The target was a zinc-ribbon 15 domain-containing protein from Devosia.

Target sequence: MPSPYRGEMPYPGKEWTLRHAAEDGQIVICKCNLCKREVRYLAADLLPFLHPDRDALEPPFACSRCGNANWVRVTLTYPTSWDFGVMVIRRPGAVKQVQTWKWVKLGE

Starting binder, a helical minibinder of 86 residues: NSKRLTKEQLAEIRREARKKGYSDAEIDYVLNIIAKRSKAKHKARVERHLAWIKANGPGKASPMQMLFDFADILAVELMEEEEAAQ

Co-folded model of the target and the binder:
């Protein structure tokens, strides 16, 4: 199904990438049609975690309940004036440190 | 290797966007995204948007797409004016 920001593509051409979505300030809406969970991200917030030239409509993450992305639909939207202060989005939060351990021989 | 928009240039873009009827929330969203772009990146986005309009028709652009396009075009104009004045 073509992206809501594109017309139909009658021939191969430039696809709409995550980089393009980020540059345009688009919101990435991920809905799992099986679990009915919906999560919204700023496309720009996904750039540190995903290749910027990937298809913007490819699900960025697997559904945590289903364990896969098979039922995840991605749509892209621009915010409207009414969304500011109202629309809830998920953003990167604080980074926590996790202590790691390694195995060594005694005296090394 | 490129200059970014100055505070004065950002203020000018804000003033012009207000004249077009955009809210401060919309303008802040756009300016926070474009403020760190080089002139080359502003131009590249303008070219991509023009290609998008050609493929889809100008009536299909959302108000936010139009604000980004306006802001990127004006950014290039302001940066070129500054370069010409030096």
């Amino acid at each position: 199904m073509p992206s809501p920001y594109r017309g139909e593509m009658p021939y191969p051409g430039k696809e709409w990438t995550l980089r393009h979505a980020a540059e345009d300030g688009q919101i990435v809406i991920c809905k799992c049609n099986l679990c009915k969970r919906e999560v919204r991200y700023l496309a720009a917030d996904l750039l540190p975690f995903l290749h910027p030239d990937r298809d913007a409509l490819e699900p960025p993450f697997a559904c945590s309940r289903c364990g896969n992305a098979n039922w995840v639909r991605v749509t892209l939207t621009y915010p409207t004036s009414w969304d500011f202060g109202v629309m809830v989005i998920r953003r990167p939060g604080a980074v926590k440190q996790v202590q790691t351990w390694k195995w060594v021989k005694l005296g090394e | 290797n490129s200059k970014r928009l100055t505070k004065e240039q950002l203020a000018e873009i804000r003033r012009e966007a207000r004249k077009k009827g955009y809210s401060d929330a919309e303008i802040d969203y756009v300016l926070n995204i474009i403020a760190k772009r080089s002139k080359a990146k502003h131009k590249a986005r303008v070219e991509r948007h023009l290609a998008w309009i050609k493929a889809n028709g100008p009536g299909k652009a959302s108000p936010m797409q139009m604000l980004f396009d306006f802001a990127d075009i004006l950014a290039v104009e302001l940066m070129e004016e500054e370069e010409a004045a030096q």

The site on the target combined two acidic helix residues, E23 and D24, the adjacent G25, and ring-bearing residues including W16, H20, Y78, P79 and F84. All structures and outcomes here were predicted by a model, and none was checked by experiment.

Every mutation was in the binder, and target residues are labelled as such. Each round was compared with the baseline, the best design up to that point, and its mutations were carried forward only where stated.

## Round 1: R45K and M64F

R45 in helix 3 formed a salt bridge with target D24, while M64 in helix 4 lay against target Y78, P79 and F84. Mutating both reduced predicted binding. No reliable pose emerged. Lysine may have paired less well than arginine, or rigid phenylalanine may have fitted less well than flexible methionine.

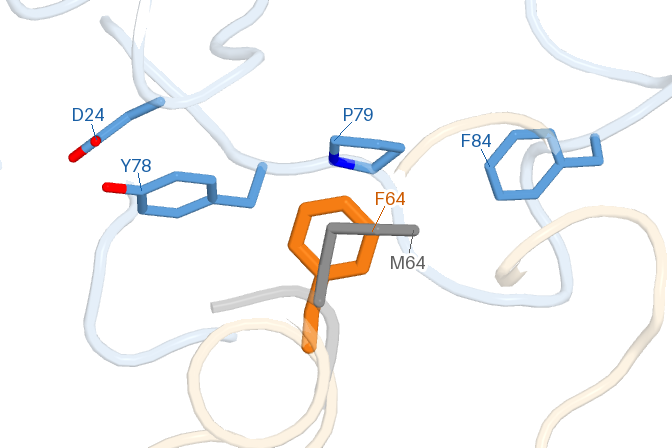
M64F near target D24, Y78, P79 and F84, with the old side chain gray, the new one orange and target residues blue. Here and below, any dashes link polar atoms that lie close in one sampled model; the text follows the consensus of the predictions, so the two can differ.

## Round 2: N1M and Y29I

N1, at the terminus, had no lasting target contact. Y29 in helix 2 hydrogen-bonded to the backbone of target G25 and touched target L42, P79 and F84. The variant ranked far lower and could not be placed with confidence. Y29I was the likelier cause, since isoleucine lacks both the ring and the hydroxyl.

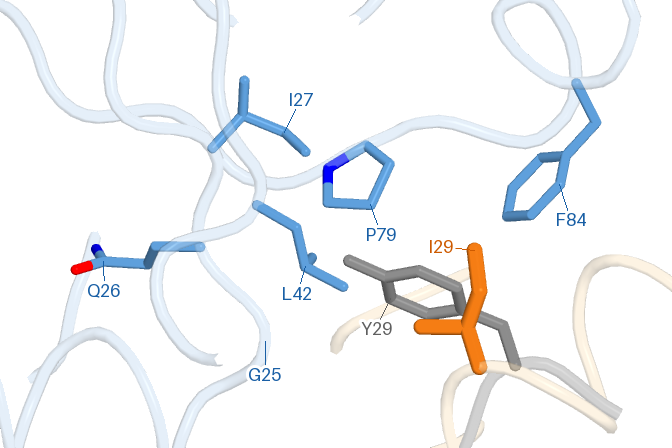
Y29I with target G25, L42, P79 and F84.

## Round 3: L10R

L10 in helix 1 made no persistent contact with the target. Predicted binding was essentially unchanged by arginine, which also stayed out of the interface and so presumably had little to affect.

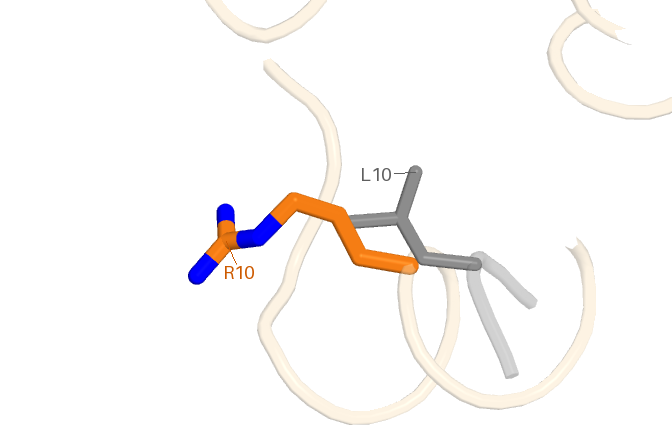
L10R, with no target residue close enough to draw.

## Round 4: M64L and Q65I

These neighbours in helix 4 both touched target Y78, and M64 also reached target P79 and F84. The calculation disfavored the pair and gave no dependable pose. Branched side chains may have fitted this surface poorly, though neither mutation was tested alone.

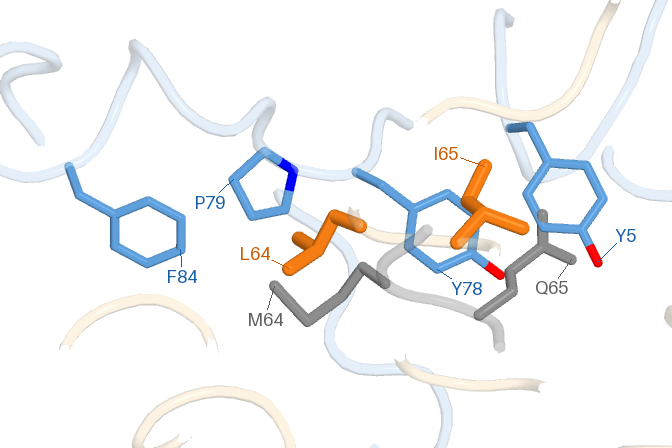
M64L and Q65I with target Y78, P79 and F84.

## Round 5: Y29Q and R37K

Y29 and the loop residue R37 hydrogen-bonded to the target backbone, at G25 and E23 respectively. Predicted affinity was much lower with the mutations, and the binding mode was uncertain. Glutamine can donate a hydrogen bond but probably could not replace the ring's packing; R37K may also have contributed.

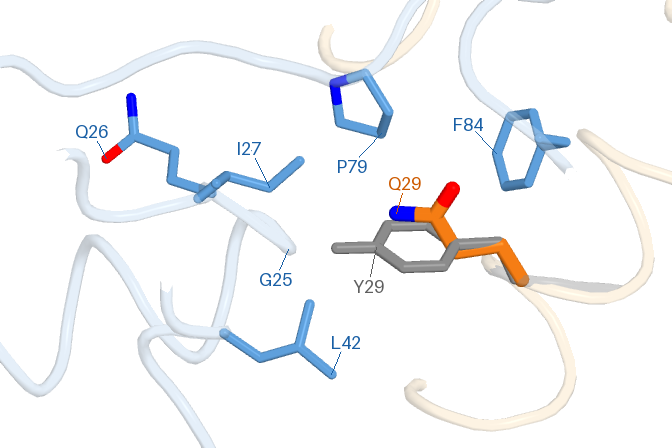
Y29Q laid onto the baseline pose, with target G25, L42, P79 and F84.

## Round 6: R37F and Q65F

Phenylalanine replaced both R37, which bonded to the backbone of target E23, and Q65, which rested on target Y78. Predicted binding improved, and this variant became the baseline.

F37 packed against target E23 and F65 against target Y78. Target E23 lost its salt bridge to binder R48 but gained one to K41, along with packing from I33 and a hydrogen bond from R45 to its backbone. Either the aromatic pairing at position 65 or this rearrangement could have supplied the gain.

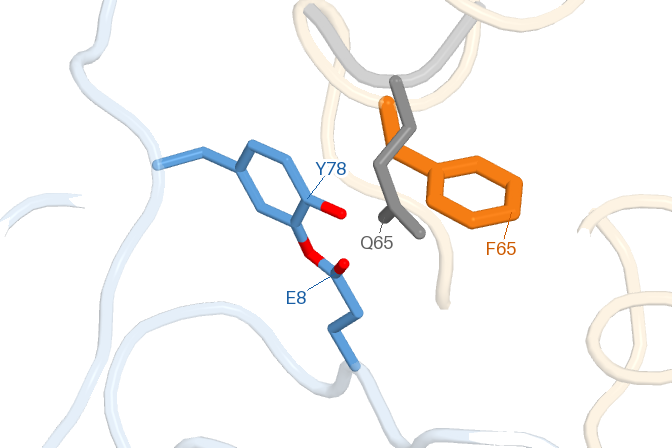
Q65F with target E8 and Y78.

## Round 7: E26Y and R48K

E26 in helix 2 touched target S81 and F84; R48 in helix 3 lay on target W16 and formed a salt bridge with target D24. The calculation strongly disfavored the mutations, leaving no trustworthy pose. Tyrosine may have crowded its surroundings, or lysine may have been a poor substitute for arginine's flat, charged group.

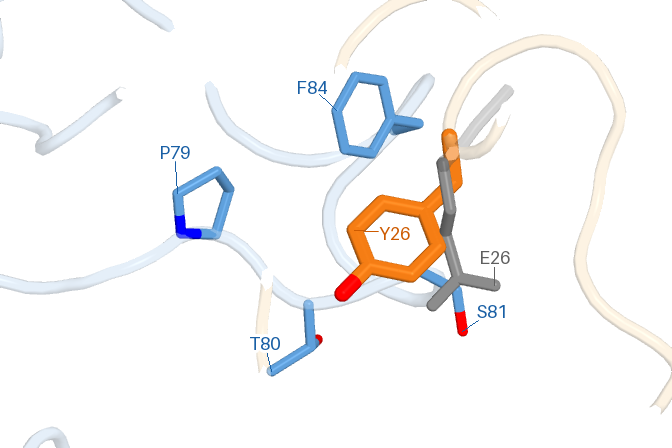
E26Y with target P79, T80, S81 and F84.

## Round 8: R45L and F68Y

R45 engaged the backbone of target E23 and the charge of target D24, while F68 in helix 4 covered target D24 and G25. Predicted binding was sharply reduced, and the new contacts could not be assigned. Leucine could make neither of R45's polar interactions, a plausible cost, and the added hydroxyl at position 68 may have compounded it.

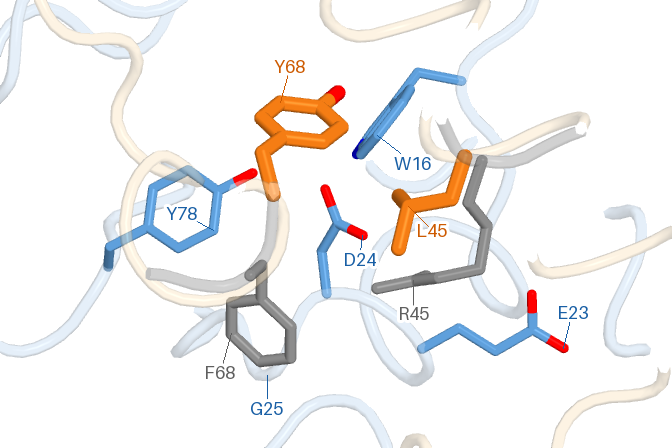
R45L and F68Y laid onto the baseline pose, with target W16, E23, D24, G25 and Y78.

## Round 9: E81A

E81, late in helix 4, had no stable contact with the target. The alanine variant ranked higher and was carried forward. A81 made no such contact either, so the interface did not explain the gain. Alanine's preference for helices, or less negative charge on a binder facing an acidic site, might have helped.

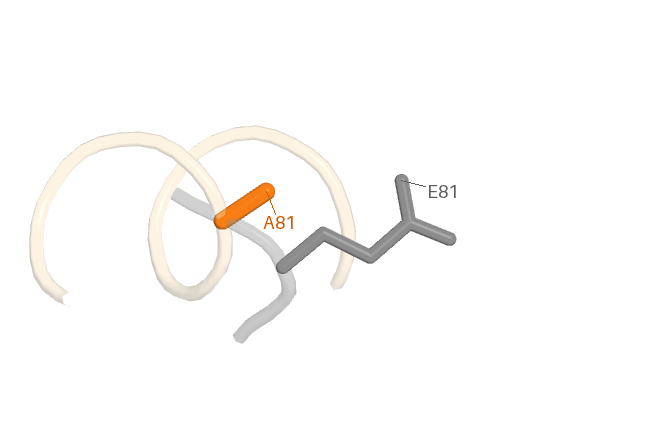
E81A, with no target residue within drawing range.

## Round 10: F37D and F65Y

F37 sat against target E23 and F65 against target Y78. With both mutated, predicted affinity was far lower. Y65 still met target Y78, but D37 disengaged, I33 lost its contact with target E23, and R45 lost its salt bridge to target D24. New contacts from binder R48 and H49 did not compensate. Repulsion between D37 and the target's acidic pair was a likely cause, although F65Y could not be excluded.

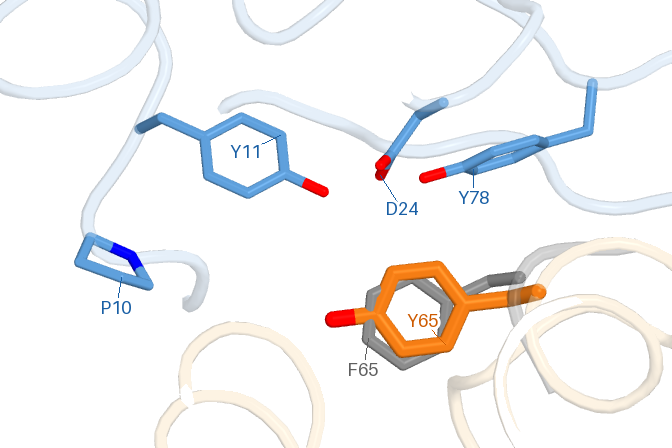
F65Y with target P10, Y11, D24 and Y78.

## Round 11: L74R

L74 in helix 4 had no regular partner on the target. The variant ranked about level with the baseline and was not kept. R74 found no partner either, suggesting that extra positive charge outside the interface was not enough to help.

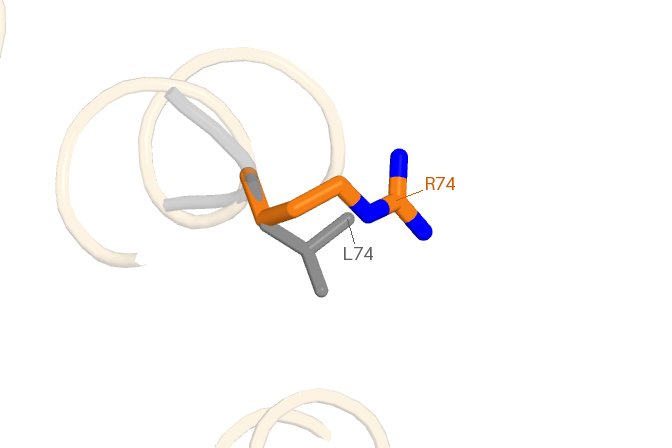
L74R, with no target residue near enough to show.

## Round 12: F68Y

This mutation, now made alone, added a hydroxyl to the ring covering target D24 and G25. Predicted binding was reduced. Y68 hydrogen-bonded to the backbone of target D24 and touched target Y78, but binder E26 and M64 both lost contact with target F84. Accommodating the new bond may have cost more in packing than it returned.

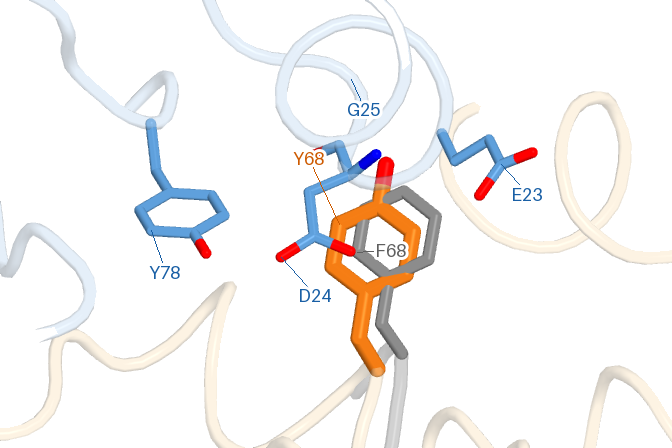
F68Y with target E23, D24, G25 and Y78.

## Round 13: V46I and K60A

V46 in helix 3 had no sustained target contact, and the loop residue K60 only grazed target Y5. The calculation favored the pair, which joined the baseline.

Neither new side chain held a target contact. Elsewhere, binder H49 gained packing with target D24 and W52 with target W16, while some contacts lapsed, including that of F68 with target G25. The benefit was probably indirect and could not be assigned to one mutation.

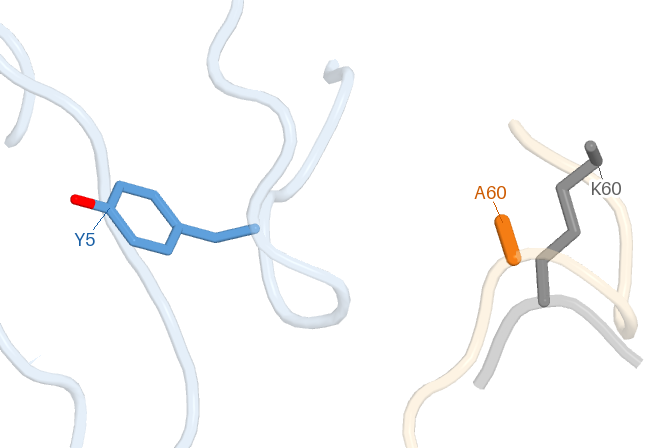
K60A with target Y5.

## Round 14: E26R and R48A

E26 touched target S81, and R48 lay against target W16 and H20 while pairing with target D24. This variant ranked much lower, with no convincing bound arrangement. Alanine removed both the charge and the reach of R48, a likely penalty, though the charge reversal at position 26 may also have mattered.

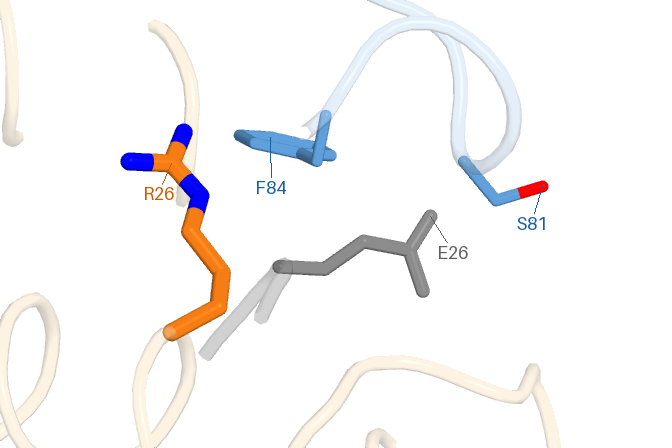
E26R laid onto the baseline pose, with target S81 and F84.

## Round 15: Y29R and R45H

Y29 contacted target G25, P79 and F84, and R45 bonded to target E23 and D24. Predicted affinity fell steeply, and the model did not settle on a pose. Arginine probably suited the nonpolar patch less well than tyrosine, while the shorter, mostly neutral histidine was unlikely to preserve R45's salt bridge.

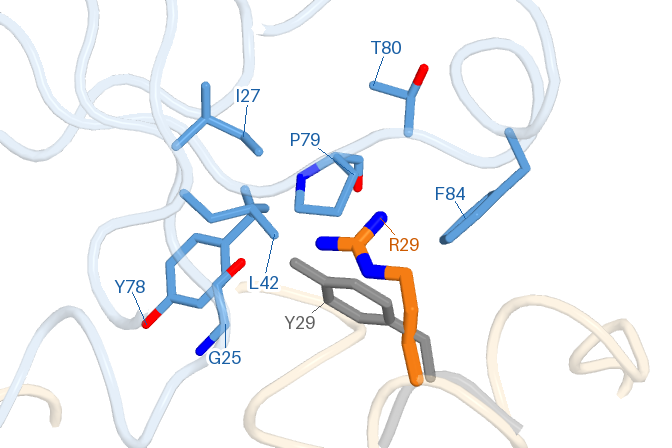
Y29R laid onto the baseline pose, with target G25, L42, P79 and F84.

## Round 16: F65M and F68M

Both phenylalanines touched target Y78, and F68 also met target D24. The double methionine variant ranked lower. The methionines kept those partners, but the pose shifted: R45 lost its salt bridge to target D24 and W52 left target W16, while K41 and R48 gained contacts with target E23. The rigid rings may have held the binder in a better orientation.

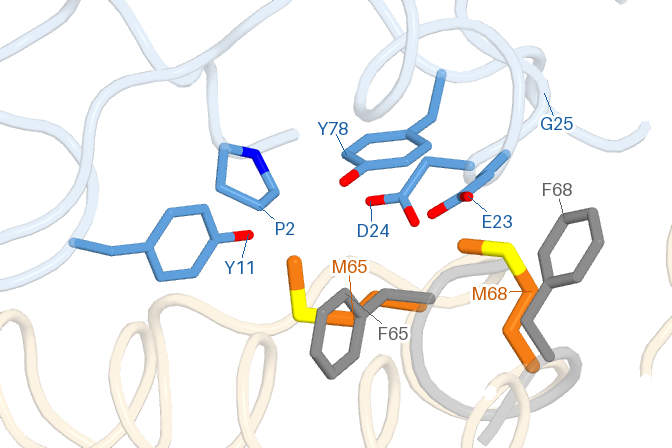
F65M and F68M with target E23, D24, G25 and Y78.

## Round 17: W52F

W52 in helix 3 nestled against target M9, Y11 and W16. Phenylalanine left predicted binding about the same, and the baseline retained tryptophan. F52 still reached target M9 and W16, so a smaller ring appeared sufficient.

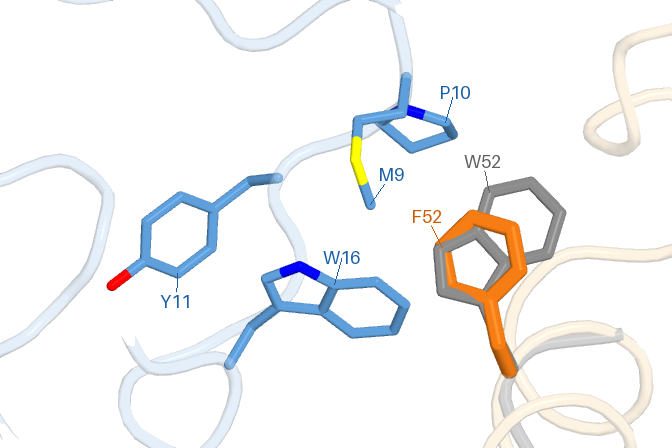
W52F with target M9, P10, Y11 and W16.

## Round 18: F65V

F65 rested on target Y78. Predicted affinity was lower with valine. V65 still touched that tyrosine, but binder H49 lost its hydrogen bond and packing with target D24, and R48 traded target H20 for target Y11. The small, branched side chain probably covered the tyrosine less well and may have been less suited to the helix.

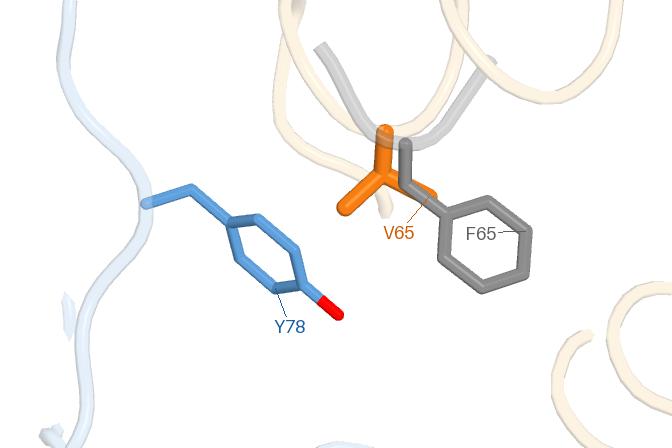
F65V with target Y78.

## Round 19: Y29K and R48I

Y29 linked the backbone of target G25 with target P79 and F84, while R48 spanned target W16, H20 and D24. The mutations were heavily disfavored by the calculation, and the binder's placement was unresolved. Losing the tyrosine ring, the arginine salt bridge or both could have accounted for this.

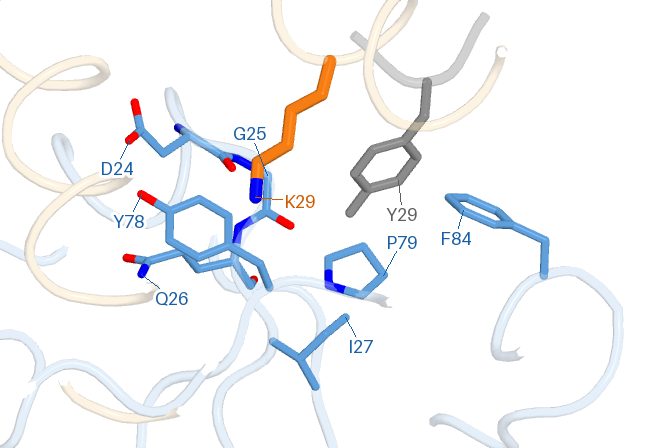
Y29K laid onto the baseline pose, with target G25, P79 and F84.

## Final design

The best design carried R37F, V46I, K60A, Q65F and E81A. It ranked far higher than the starting binder, and its interface was predicted with confidence.

Final sequence: NSKRLTKEQLAEIRREARKKGYSDAEIDYVLNIIAKFSKAKHKARIERHLAWIKANGPGAASPMFMLFDFADILAVELMEAEEAAQ

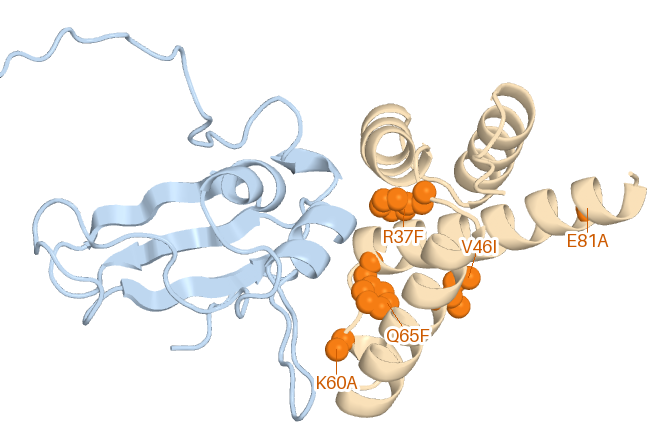
The final complex, with the target pale blue, the binder pale orange and side chains that differ from the start as orange spheres.

## What the predictions favored

Around target E23 and D24, the predictions favored basic and hydrogen-bonding binder residues (K41, R45, R48 and H49), flanked by nonpolar I33 and F37. At binder position 29 they favored tyrosine, which combined a bond to the backbone of target G25 with packing against target P79 and F84. Every variant that replaced Y29, R45 or R48 ranked lower, although each carried two mutations, so their individual importance remained an inference.

Against target Y78, the preferred binder residues were methionine at 64 and phenylalanine at 65 and 68, with single mutations supporting the last two. Either tryptophan or phenylalanine served at 52, beside target M9 and W16.

The predictions argued against an acidic residue at 37, smaller aliphatic side chains in place of the rings at 65 and 68, and a hydroxyl at 68, even though it added a hydrogen bond. Overall, they favored keeping arginines on the target's acidic pair and aromatic rings on the neighbouring nonpolar surface.